Side-chain swaps in a nanobody against an AbiV family protein

The target is an AbiV family abortive infection protein from Alphaproteobacteria.

Target sequence: MADNWIQTDETEDVAGSIRQVIRLAQFVEKDPQAWKWVVIALHSALQGACVCHLTTTAAPVGAVTERNAGEWLAYFEDQRTNPNAIPPKTHLMGLPDLLKAVRKPYSAGDRSNAAGVAISESELNWLRGFHKNIRNQFVHFEPMGWSIEVSGIPEIAKLIARVIGEILRIGWAFRHQDSLQRKEMQRSLQALALIEWPT

Starting nanobody, numbered sequentially along the chain: QVQLQESGGGLVQPGGSLRLSCAASGSTYDSVTMGWYRQTPGNQRELVATITSDGITYYADSLKGRFTISRENAENTVYLQMNSLKPEDTAIYYCKYKALREGYETIDYWGQGTQVTVSS

Folding the sequences together gives this model.
């Protein structure tokens, strides 16, 4: 067996993505191509936090496509009488739909949040544009030259820090972190908001 | 309110050194990034160096290891050691104090600026 395995989970994935944005911000002046990885890491952090917020104890039902939610519900019904029931594959929603979902009252997996995650309509549109017009540009490879304006990314990073910070404050998404891990997550979000981006 | 008091600027010959300092006072914050910007006439302020509360530093590429930012422990004071100064380093140097407020909003405080002149 290889000795190069790491242990990870959904909360460590989010925390690691935030740390990568902070690390990568130091390189965008020297290497403008690092902006790709800033964008990917920001997007991954926000997407993962939304999924963690929406996921219930038993299943990811709040974070999956409508069809996949139906498949999960059918599985749970089958499981009541069939000890050999097999869970379906997980098909998560894309970031725009995850953002709409976390905005709803009682959206946390334990339904603990009477108010949804505070994202205004203009902020939602801005994050949808970030997903569609910036992040997707980097992940949908095309063998041609193109350019992307990065001047808005610093403010998007602050918005993402606030949204993840609200998710953290609600308390369901990262409930398995101990007090030290939660403190470190909070400090990373603060550092993300305080980045001085090169111009 | 935060007040920033800058010192250490002046006239220096090419190849010389200066040490700028900036002390923050007043109502201070727990989560802060401090740094230095510089500005020549007709241009926007450009970032020179920053340091976080945890001591993580960043330097603009154009400085290539000639400048060092440091922070005095338990104080809201930062220093910029500038070595091997060149005429193109001539500028007004501004201290910046960026603080985190409620809701992940930030607020910026700026010093009055200190003139650095590298004569040739």
């Amino acid at each position: 067996m290889a000795d190069n395995w790491i242990q990870t989970d959904e909360t460590e994935d989010v925390a690691g993505s935030i740390r990568q944005v902070i690390r990568l911000a130091q390189f965008v002046e020297k290497d403008p191509q690092a902006w790709k990885w800033v964008v990917i890491a920001l997007h991954s952090a926000l997407q993962g936090a939304c999924v963690c917020h929406l996921t219930t104890t038993a299943a990811p039902v709040g974070a999956v496509t409508e069809r996949n939610a139906g498949e999960w519900l059918a599985y749970f019904e089958d499981q009541r009488t069939n000890p050999n029931a097999i869970p379906p594959k997980t098909h998560l929603m894309g970031l725009p739909d995850l953002l709409k979902a976390v905005r709803k009252p009682y959206s946390a997996g334990d339904r603990s949040n009477a108010a949804g995650v505070a994202i205004s309509e203009s902020e939602l549109n801005w994050l949808r544009g970030f997903h569609k017009n910036i992040r997707n540009q980097f992940v949908h490879f095309e063998p041609m030259g193109w350019s992307i304006e990065v001047s808005g990314i610093p403010e998007i990073a602050k918005l993402i820090a606030r949204v993840i910070g609200e998710i953290l404050r609600i308390g369901w998404a990262f409930r398995h972190q101990d007090s030290l891990q939660r403190k470190e997550m909070q400090r990373s979000l603060q550092a993300l908001a305080l980045i001085e981006w090169p111009t | 309110q935060v007040q920033l008091q800058e010192s250490g600027g002046g006239l220096v010959q090419p190849g010389g050194s200066l040490r700028l300092s900036c002390a923050a006072s007043g109502s201070t914050y727990d989560s802060v990034t401090m740094g230095w910007y510089r500005q020549t006439p007709g241009n926007q302020r450009e970032l020179v160096a920053t340091i976080t509360s945890d001591g993580i530093t960043y330097y603009a590429d154009s400085l290539k290891g000639r400048f060092t930012i440091s922070r005095e422990n338990a104080e809201n004071t930062v220093y910029l050691q500038m070595n091997s100064l060149k005429p193109e380093d001539t500028a007004i140097y501004y201290c910046k104090y960026k603080a985190l407020r409620e809701g992940y909003e930030t607020i910026d405080y700026w010093g009055q600026g200190t003139q650095v002149t590298v004569s040739s």

All structures and binding effects described here are computed, and experiments would be needed to confirm them.

The first step is Thr33Ala in the binder's CDR1, and predicted binding is much weaker. The threonine only grazes target Leu194 and Glu196, yet with alanine no reliable complex can be modelled. Such light contact does not explain the loss, though the missing hydroxyl or branched shape may matter. The starting sequence remains the working design.

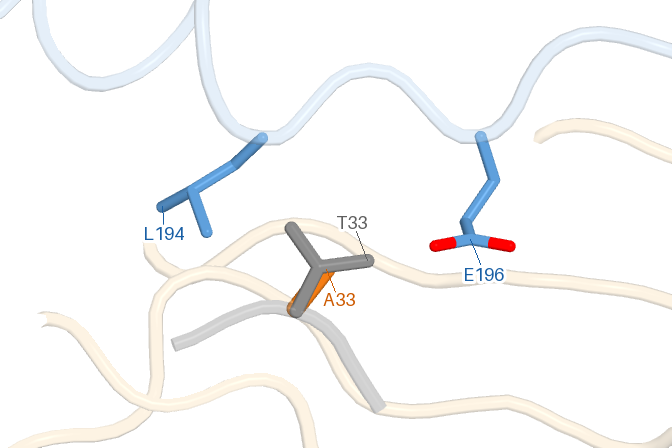
Thr33Ala overlaid on the earlier pose near target Leu194 and Glu196, with the old side chain gray, the new one orange and target residues blue. The close-ups each come from a single predicted structure, whose polar contacts are dashed; some don't hold up in repeat predictions, and the text doesn't count them.

Next door in CDR1, Val32Asn is predicted to bind more tightly and becomes the working design. Both side chains merely brush target Leu194, and binder Lys98 loses a hydrogen bond to the backbone of target Ile195. The contacts do not account for the gain; a small polar residue may simply suit the loop better.

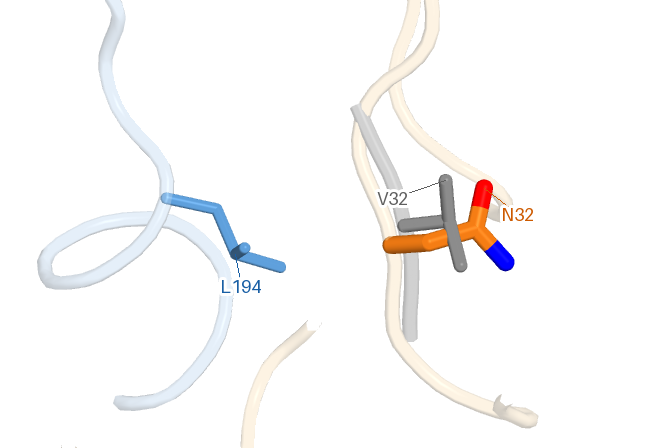
Val32Asn beside target Leu194.

In CDR3, Lys98Tyr is predicted to be very damaging and is dropped. The lysine lies against target Leu194 and Glu196 and forms a salt bridge with the glutamate. Tyrosine is rigid and uncharged, and the variant has no dependable pose, which suggests that the charge pairing is important.

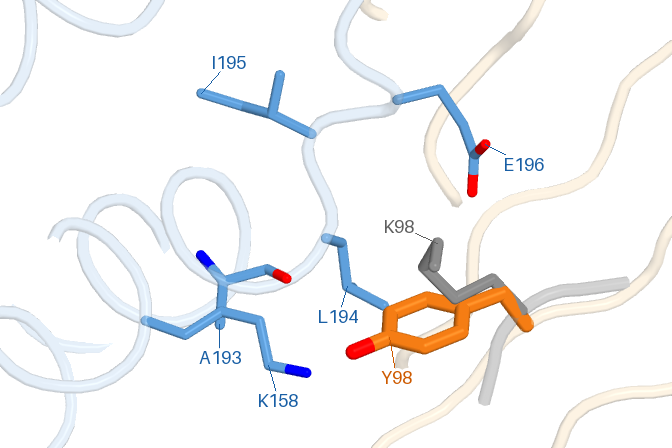
Lys98Tyr overlaid on the earlier pose, with target Lys158 and Ala193 through Glu196.

Ser53Asn, in CDR2, leaves predicted binding about the same and is not kept. Neither residue makes lasting contact with the target, so the swap has little to act on, although binder Thr106 settles against target Lys158.

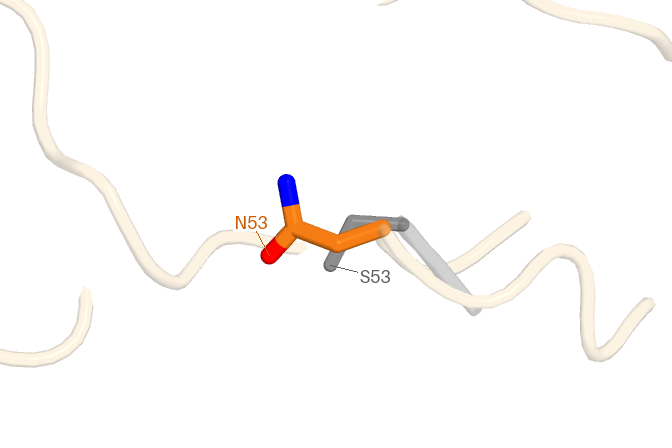
Ser53Asn, with no target residue near enough to be drawn.

The next step combines Ser31His in CDR1 with Lys98Tyr and Thr106Asp in CDR3, and the result is expected to be a far weaker binder. The original residues supply, respectively, a hydrogen bond to target Gln190, the salt bridge to Glu196 and a hydrogen bond to Lys158. The variant cannot be placed with confidence and is discarded. Since Lys98Tyr does this alone, little can be learned about its companions.

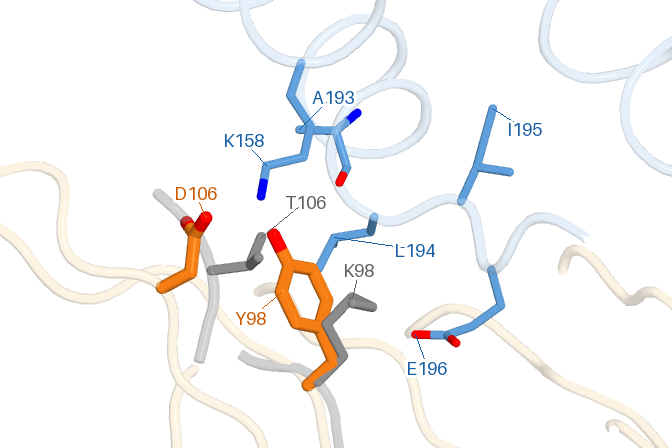
Lys98Tyr and Thr106Asp overlaid on the earlier pose, with target Lys158 and Ala193 through Glu196.

With Leu100Pro in CDR3, predicted binding is weaker, so leucine stays. It rests on target Gln190 and Leu194, whereas proline keeps only Gln190. Binder Ser31 also loses its hydrogen bond to Gln190, and new contacts, including a salt bridge from binder Glu105 to target Lys158, do not compensate. Proline probably covers this helical surface less well and may reshape the loop.

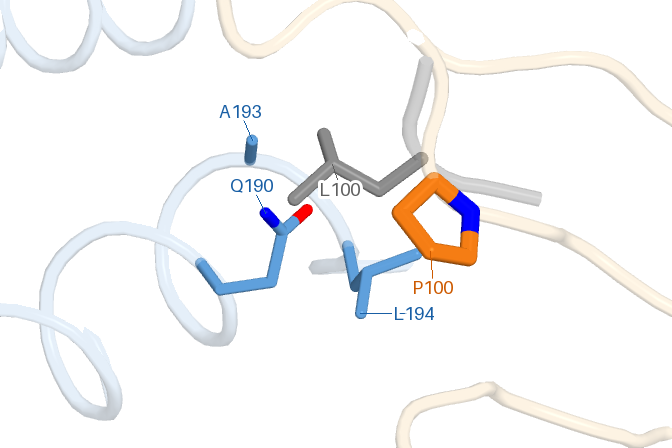
Leu100Pro with target Gln190, Ala193 and Leu194.

Ser31Ala in CDR1, Tyr58Met in CDR2 and Tyr104Trp in CDR3 are together predicted to be advantageous, and all three enter the working design. Ala31 trades a hydrogen bond to target Gln190 for simple packing. Where Tyr58 leaned on target Gln26, the flexible methionine also reaches Ala25 and Pro198. Trp104 presents a larger ring system to the same helical patch as the tyrosine: target Ala161, Arg162, Gly165, Leu189, Gln190 and Ala193. Better nonpolar coverage is a plausible reason for the gain, but no single swap can be credited.

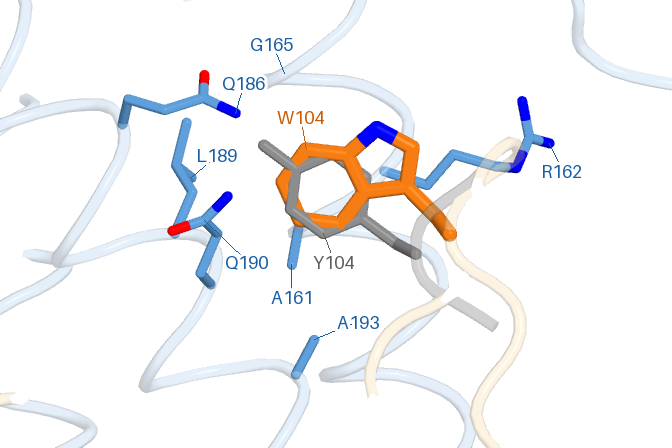
Tyr104Trp among target Ala161, Arg162, Gly165, Leu189, Gln190 and Ala193.

Tried on this new background, Ser53Asn is predicted to be tolerated, with no clear change. Serine has no stable partner and asparagine only skims target Leu194, apparently too lightly to matter. Serine is retained.

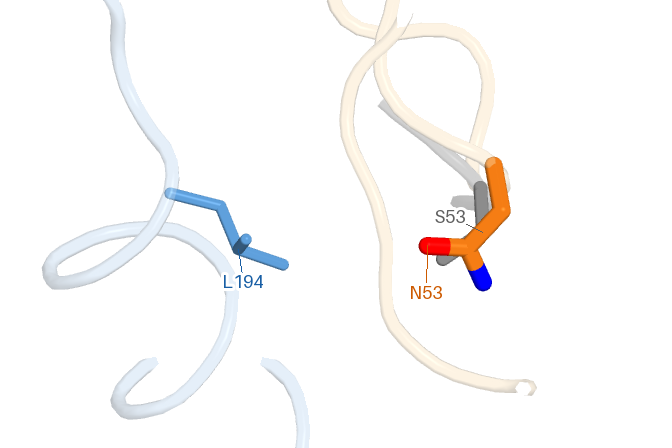
Ser53Asn near target Leu194.

The CDR3 variant Lys98Phe is predicted to bind more weakly and is set aside. The ring still meets target Leu194 but cannot form the salt bridge to Glu196. Binder Lys96 also stops packing against Glu196, and binder Thr106 loses its hydrogen bond to target Lys158. With both aromatic replacements doing worse, the positive charge appears to be worth more here than a broad ring.

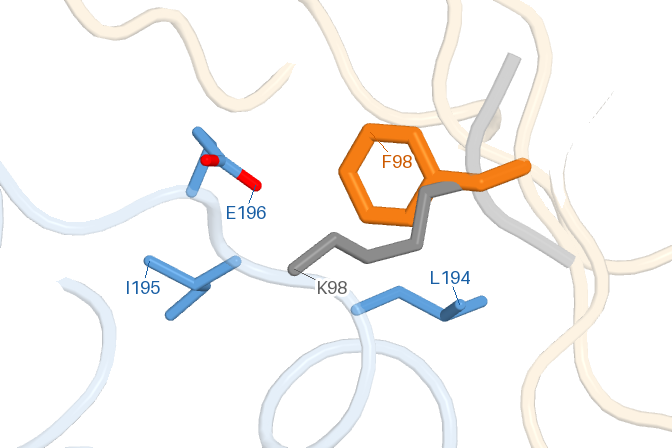
Lys98Phe with target Leu194, Ile195 and Glu196.

For Asp54Tyr in CDR2, predicted binding is essentially unchanged, and the swap is not adopted. Aspartate sits against target Arg187. Tyrosine keeps that contact and also reaches target Gln190, to which it forms a hydrogen bond. The additions may merely offset the loss of a negative charge near the arginine.

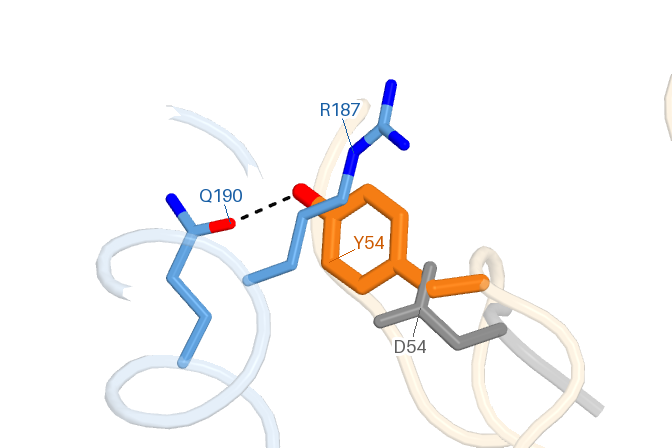
Asp54Tyr with target Arg187 and Gln190.

Met58Arg, also in CDR2, is expected to give a weaker binder, so methionine remains. Arginine exchanges the packing against target Ala25, Gln26 and Pro198 for a hydrogen bond to the backbone of Glu196. Binder Thr33 meanwhile loses a hydrogen bond to the backbone of target Leu194. A charged group, costly to strip of water, seems a poor substitute on this fairly nonpolar patch.

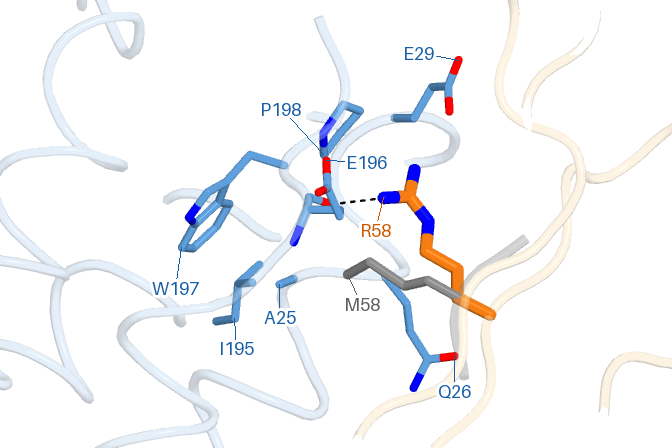
Met58Arg with target Ala25, Gln26, Glu196 and Pro198.

When Ala99Ile, Leu100Trp and Gly103Asp are made together in CDR3, predicted binding is far weaker, and none is kept. Position 99 still only grazes target Leu194, and position 103 loses its faint contact with target Arg162. Trp100 spreads beyond leucine's footprint onto target Ala161, Arg162, Leu189 and Ala193. Binder Trp104 in turn leaves target Ala161, Leu189 and Gln190 and picks up Glu166, while the backbone of binder Glu102 bonds to target Arg169. The two tryptophans seem to compete for one site, although the other swaps could also distort the loop.

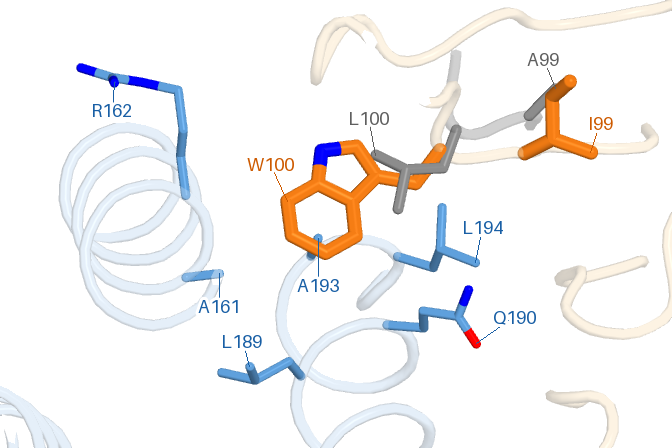
Leu100Trp and Ala99Ile with target Ala161, Arg162, Leu189, Gln190, Ala193 and Leu194.

Farther along CDR3, Thr106Trp is predicted to be severely damaging and is rejected. Threonine nestles against target Lys158 and forms a hydrogen bond with it. Tryptophan yields no trustworthy complex, perhaps because it removes the hydroxyl and needs much more room.

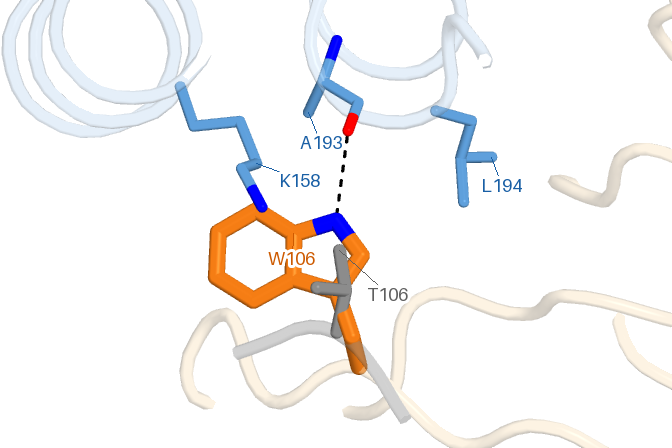
Thr106Trp overlaid on the earlier pose, with target Lys158, Ala193 and Leu194.

The CDR2 swap Thr52Ile makes predicted binding stronger and joins the working design. Threonine has no persistent target contact, while isoleucine fits against target Ala191 and Leu194. It keeps threonine's branched shape but replaces the hydroxyl with an ethyl group, which probably lets it bury a nonpolar surface that was left uncovered.

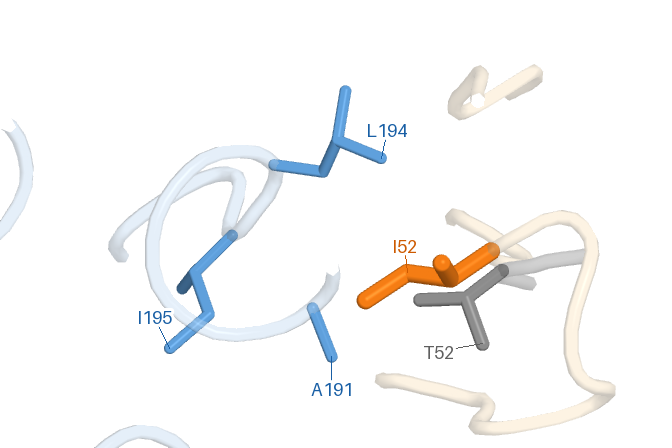
Thr52Ile with target Ala191, Leu194 and Ile195.

Back in CDR1, Asn32Trp is predicted to bind much more weakly, and asparagine stays. Despite its size, tryptophan makes only the same glancing contact with target Leu194, and binder Met58 slips off target Pro198. These changes hardly explain so large an effect. Since asparagine also outperforms valine, this position may act indirectly, through the shape of the loop.

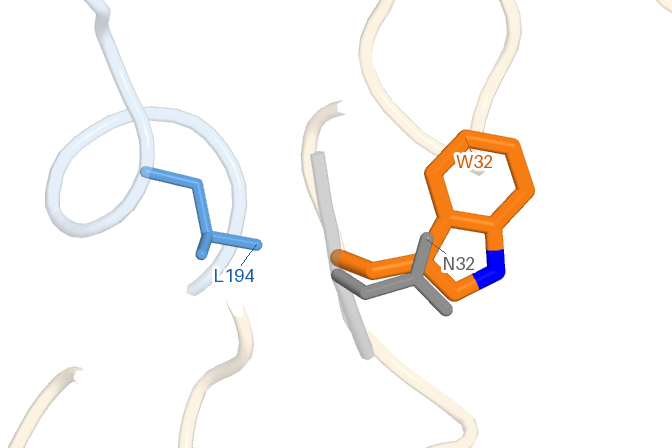
Asn32Trp beside target Leu194.

With Ile52 now its neighbour, Ser53Asn is again predicted to be neutral and is left out. Unlike serine, asparagine brushes target Arg187, Gln190 and Leu194, but it engages none firmly, and binder Met58 loses contact with target Ile195.

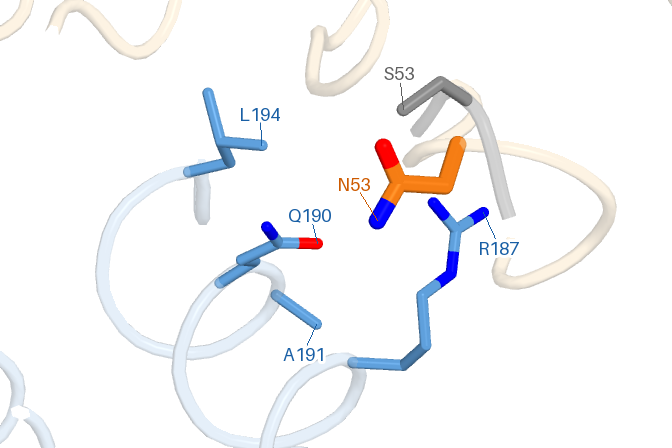
Ser53Asn near target Arg187, Gln190, Ala191 and Leu194.

On its own, Thr106Asp in CDR3 is expected to make a weaker binder and is not carried forward. Aspartate replaces threonine's hydrogen bond and packing at target Lys158 with a salt bridge, but it also lies close to the like charge of target Glu155. Binder Trp104 loses contact with target Gly165, and binder Met58 with target Ile195. Repulsion and poorer packing may together outweigh the new ion pair.

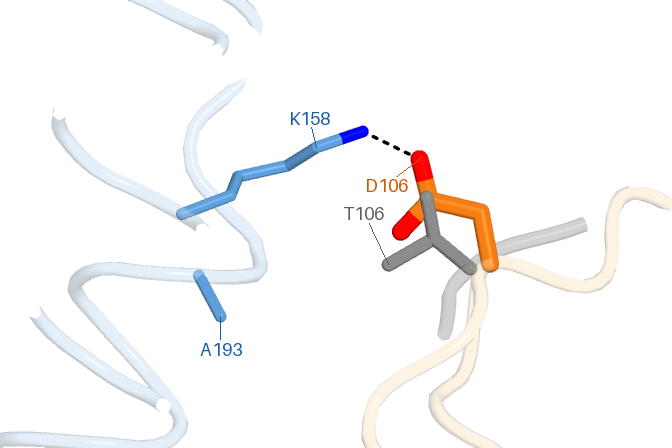
Thr106Asp with target Lys158 and Ala193.

Met58Leu in CDR2, combined with Gly103Phe and Thr106Glu in CDR3, is predicted to be damaging, and the working design is unchanged. Leucine keeps target Pro198 but shifts from Ala25, Gln26 and Ile195 to Glu196 and Trp197. Phe103 finds no lasting partner, and Glu106 trades threonine's contacts for a salt bridge to target Lys158. Binder Asp54 gains a salt bridge to target Arg187, but binder Tyr37 loses its hydrogen bond to target Glu196, and binder Leu47 and Ile52 lose target Pro198 and Ala191, respectively. The interface appears to shift as a whole, and the blame cannot be assigned to one swap.

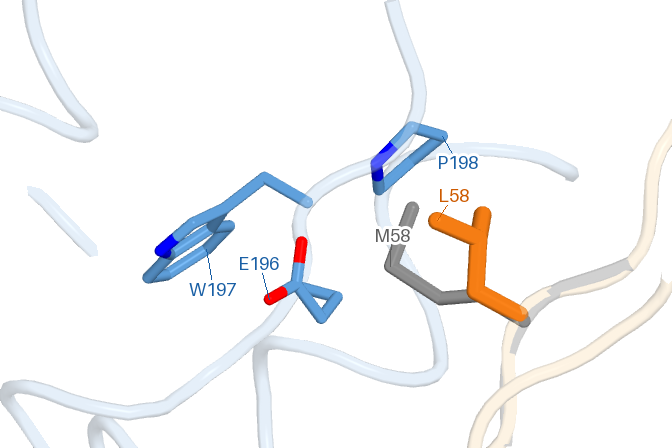
Met58Leu with target Glu196, Trp197 and Pro198, the old binder overlaid on the new pose.

The best design overall carries Ser31Ala, Val32Asn, Thr52Ile, Tyr58Met and Tyr104Trp. It is predicted to bind much more tightly than the starting nanobody, with a confidently modelled interface.

Final sequence: QVQLQESGGGLVQPGGSLRLSCAASGSTYDANTMGWYRQTPGNQRELVATIISDGITMYADSLKGRFTISRENAENTVYLQMNSLKPEDTAIYYCKYKALREGWETIDYWGQGTQVTVSS

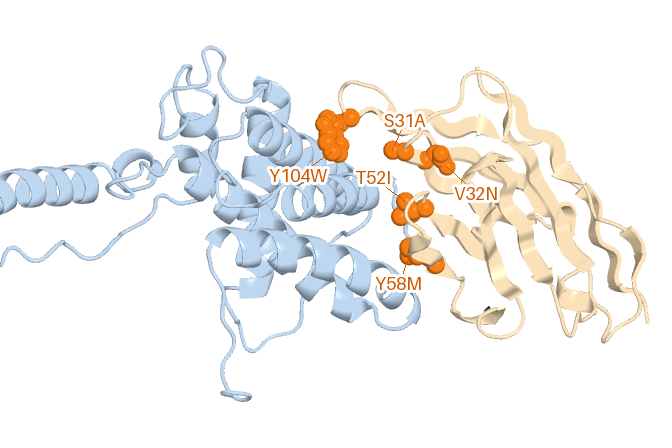
The final complex, with the target pale blue, the binder pale orange and the side chains that differ from the start as orange spheres.

The predictions favor a binder that surrounds target Glu196 with positive and polar groups. Binder Lys96 and Lys98 form salt bridges to it, Tyr37 adds a hydrogen bond and Thr50 lies alongside, though only Lys98 among these was varied. Binder Thr33, which bonds to the backbone of target Leu194 in the final model, is also best retained.

Around this polar core, the models favor well-fitted nonpolar side chains: binder Ile52 on target Ala191 and Leu194, Leu100 on Gln190 and Leu194, Met58 across Ala25, Gln26, Ile195 and Pro198, and a large aromatic at 104 on the patch around Gly165 and Ala193. Small, uncharged polar residues do best at binder position 32 and at 106, beside target Lys158, while the swaps tried at 53 and 54 make little difference.

The predictions argue against aromatics at binder position 98, tryptophan at 32 or 106, arginine at 58, proline at 100 and aspartate at 106. Bulk that crowds Trp104 also looks risky, as does a new salt bridge obtained at the expense of existing packing.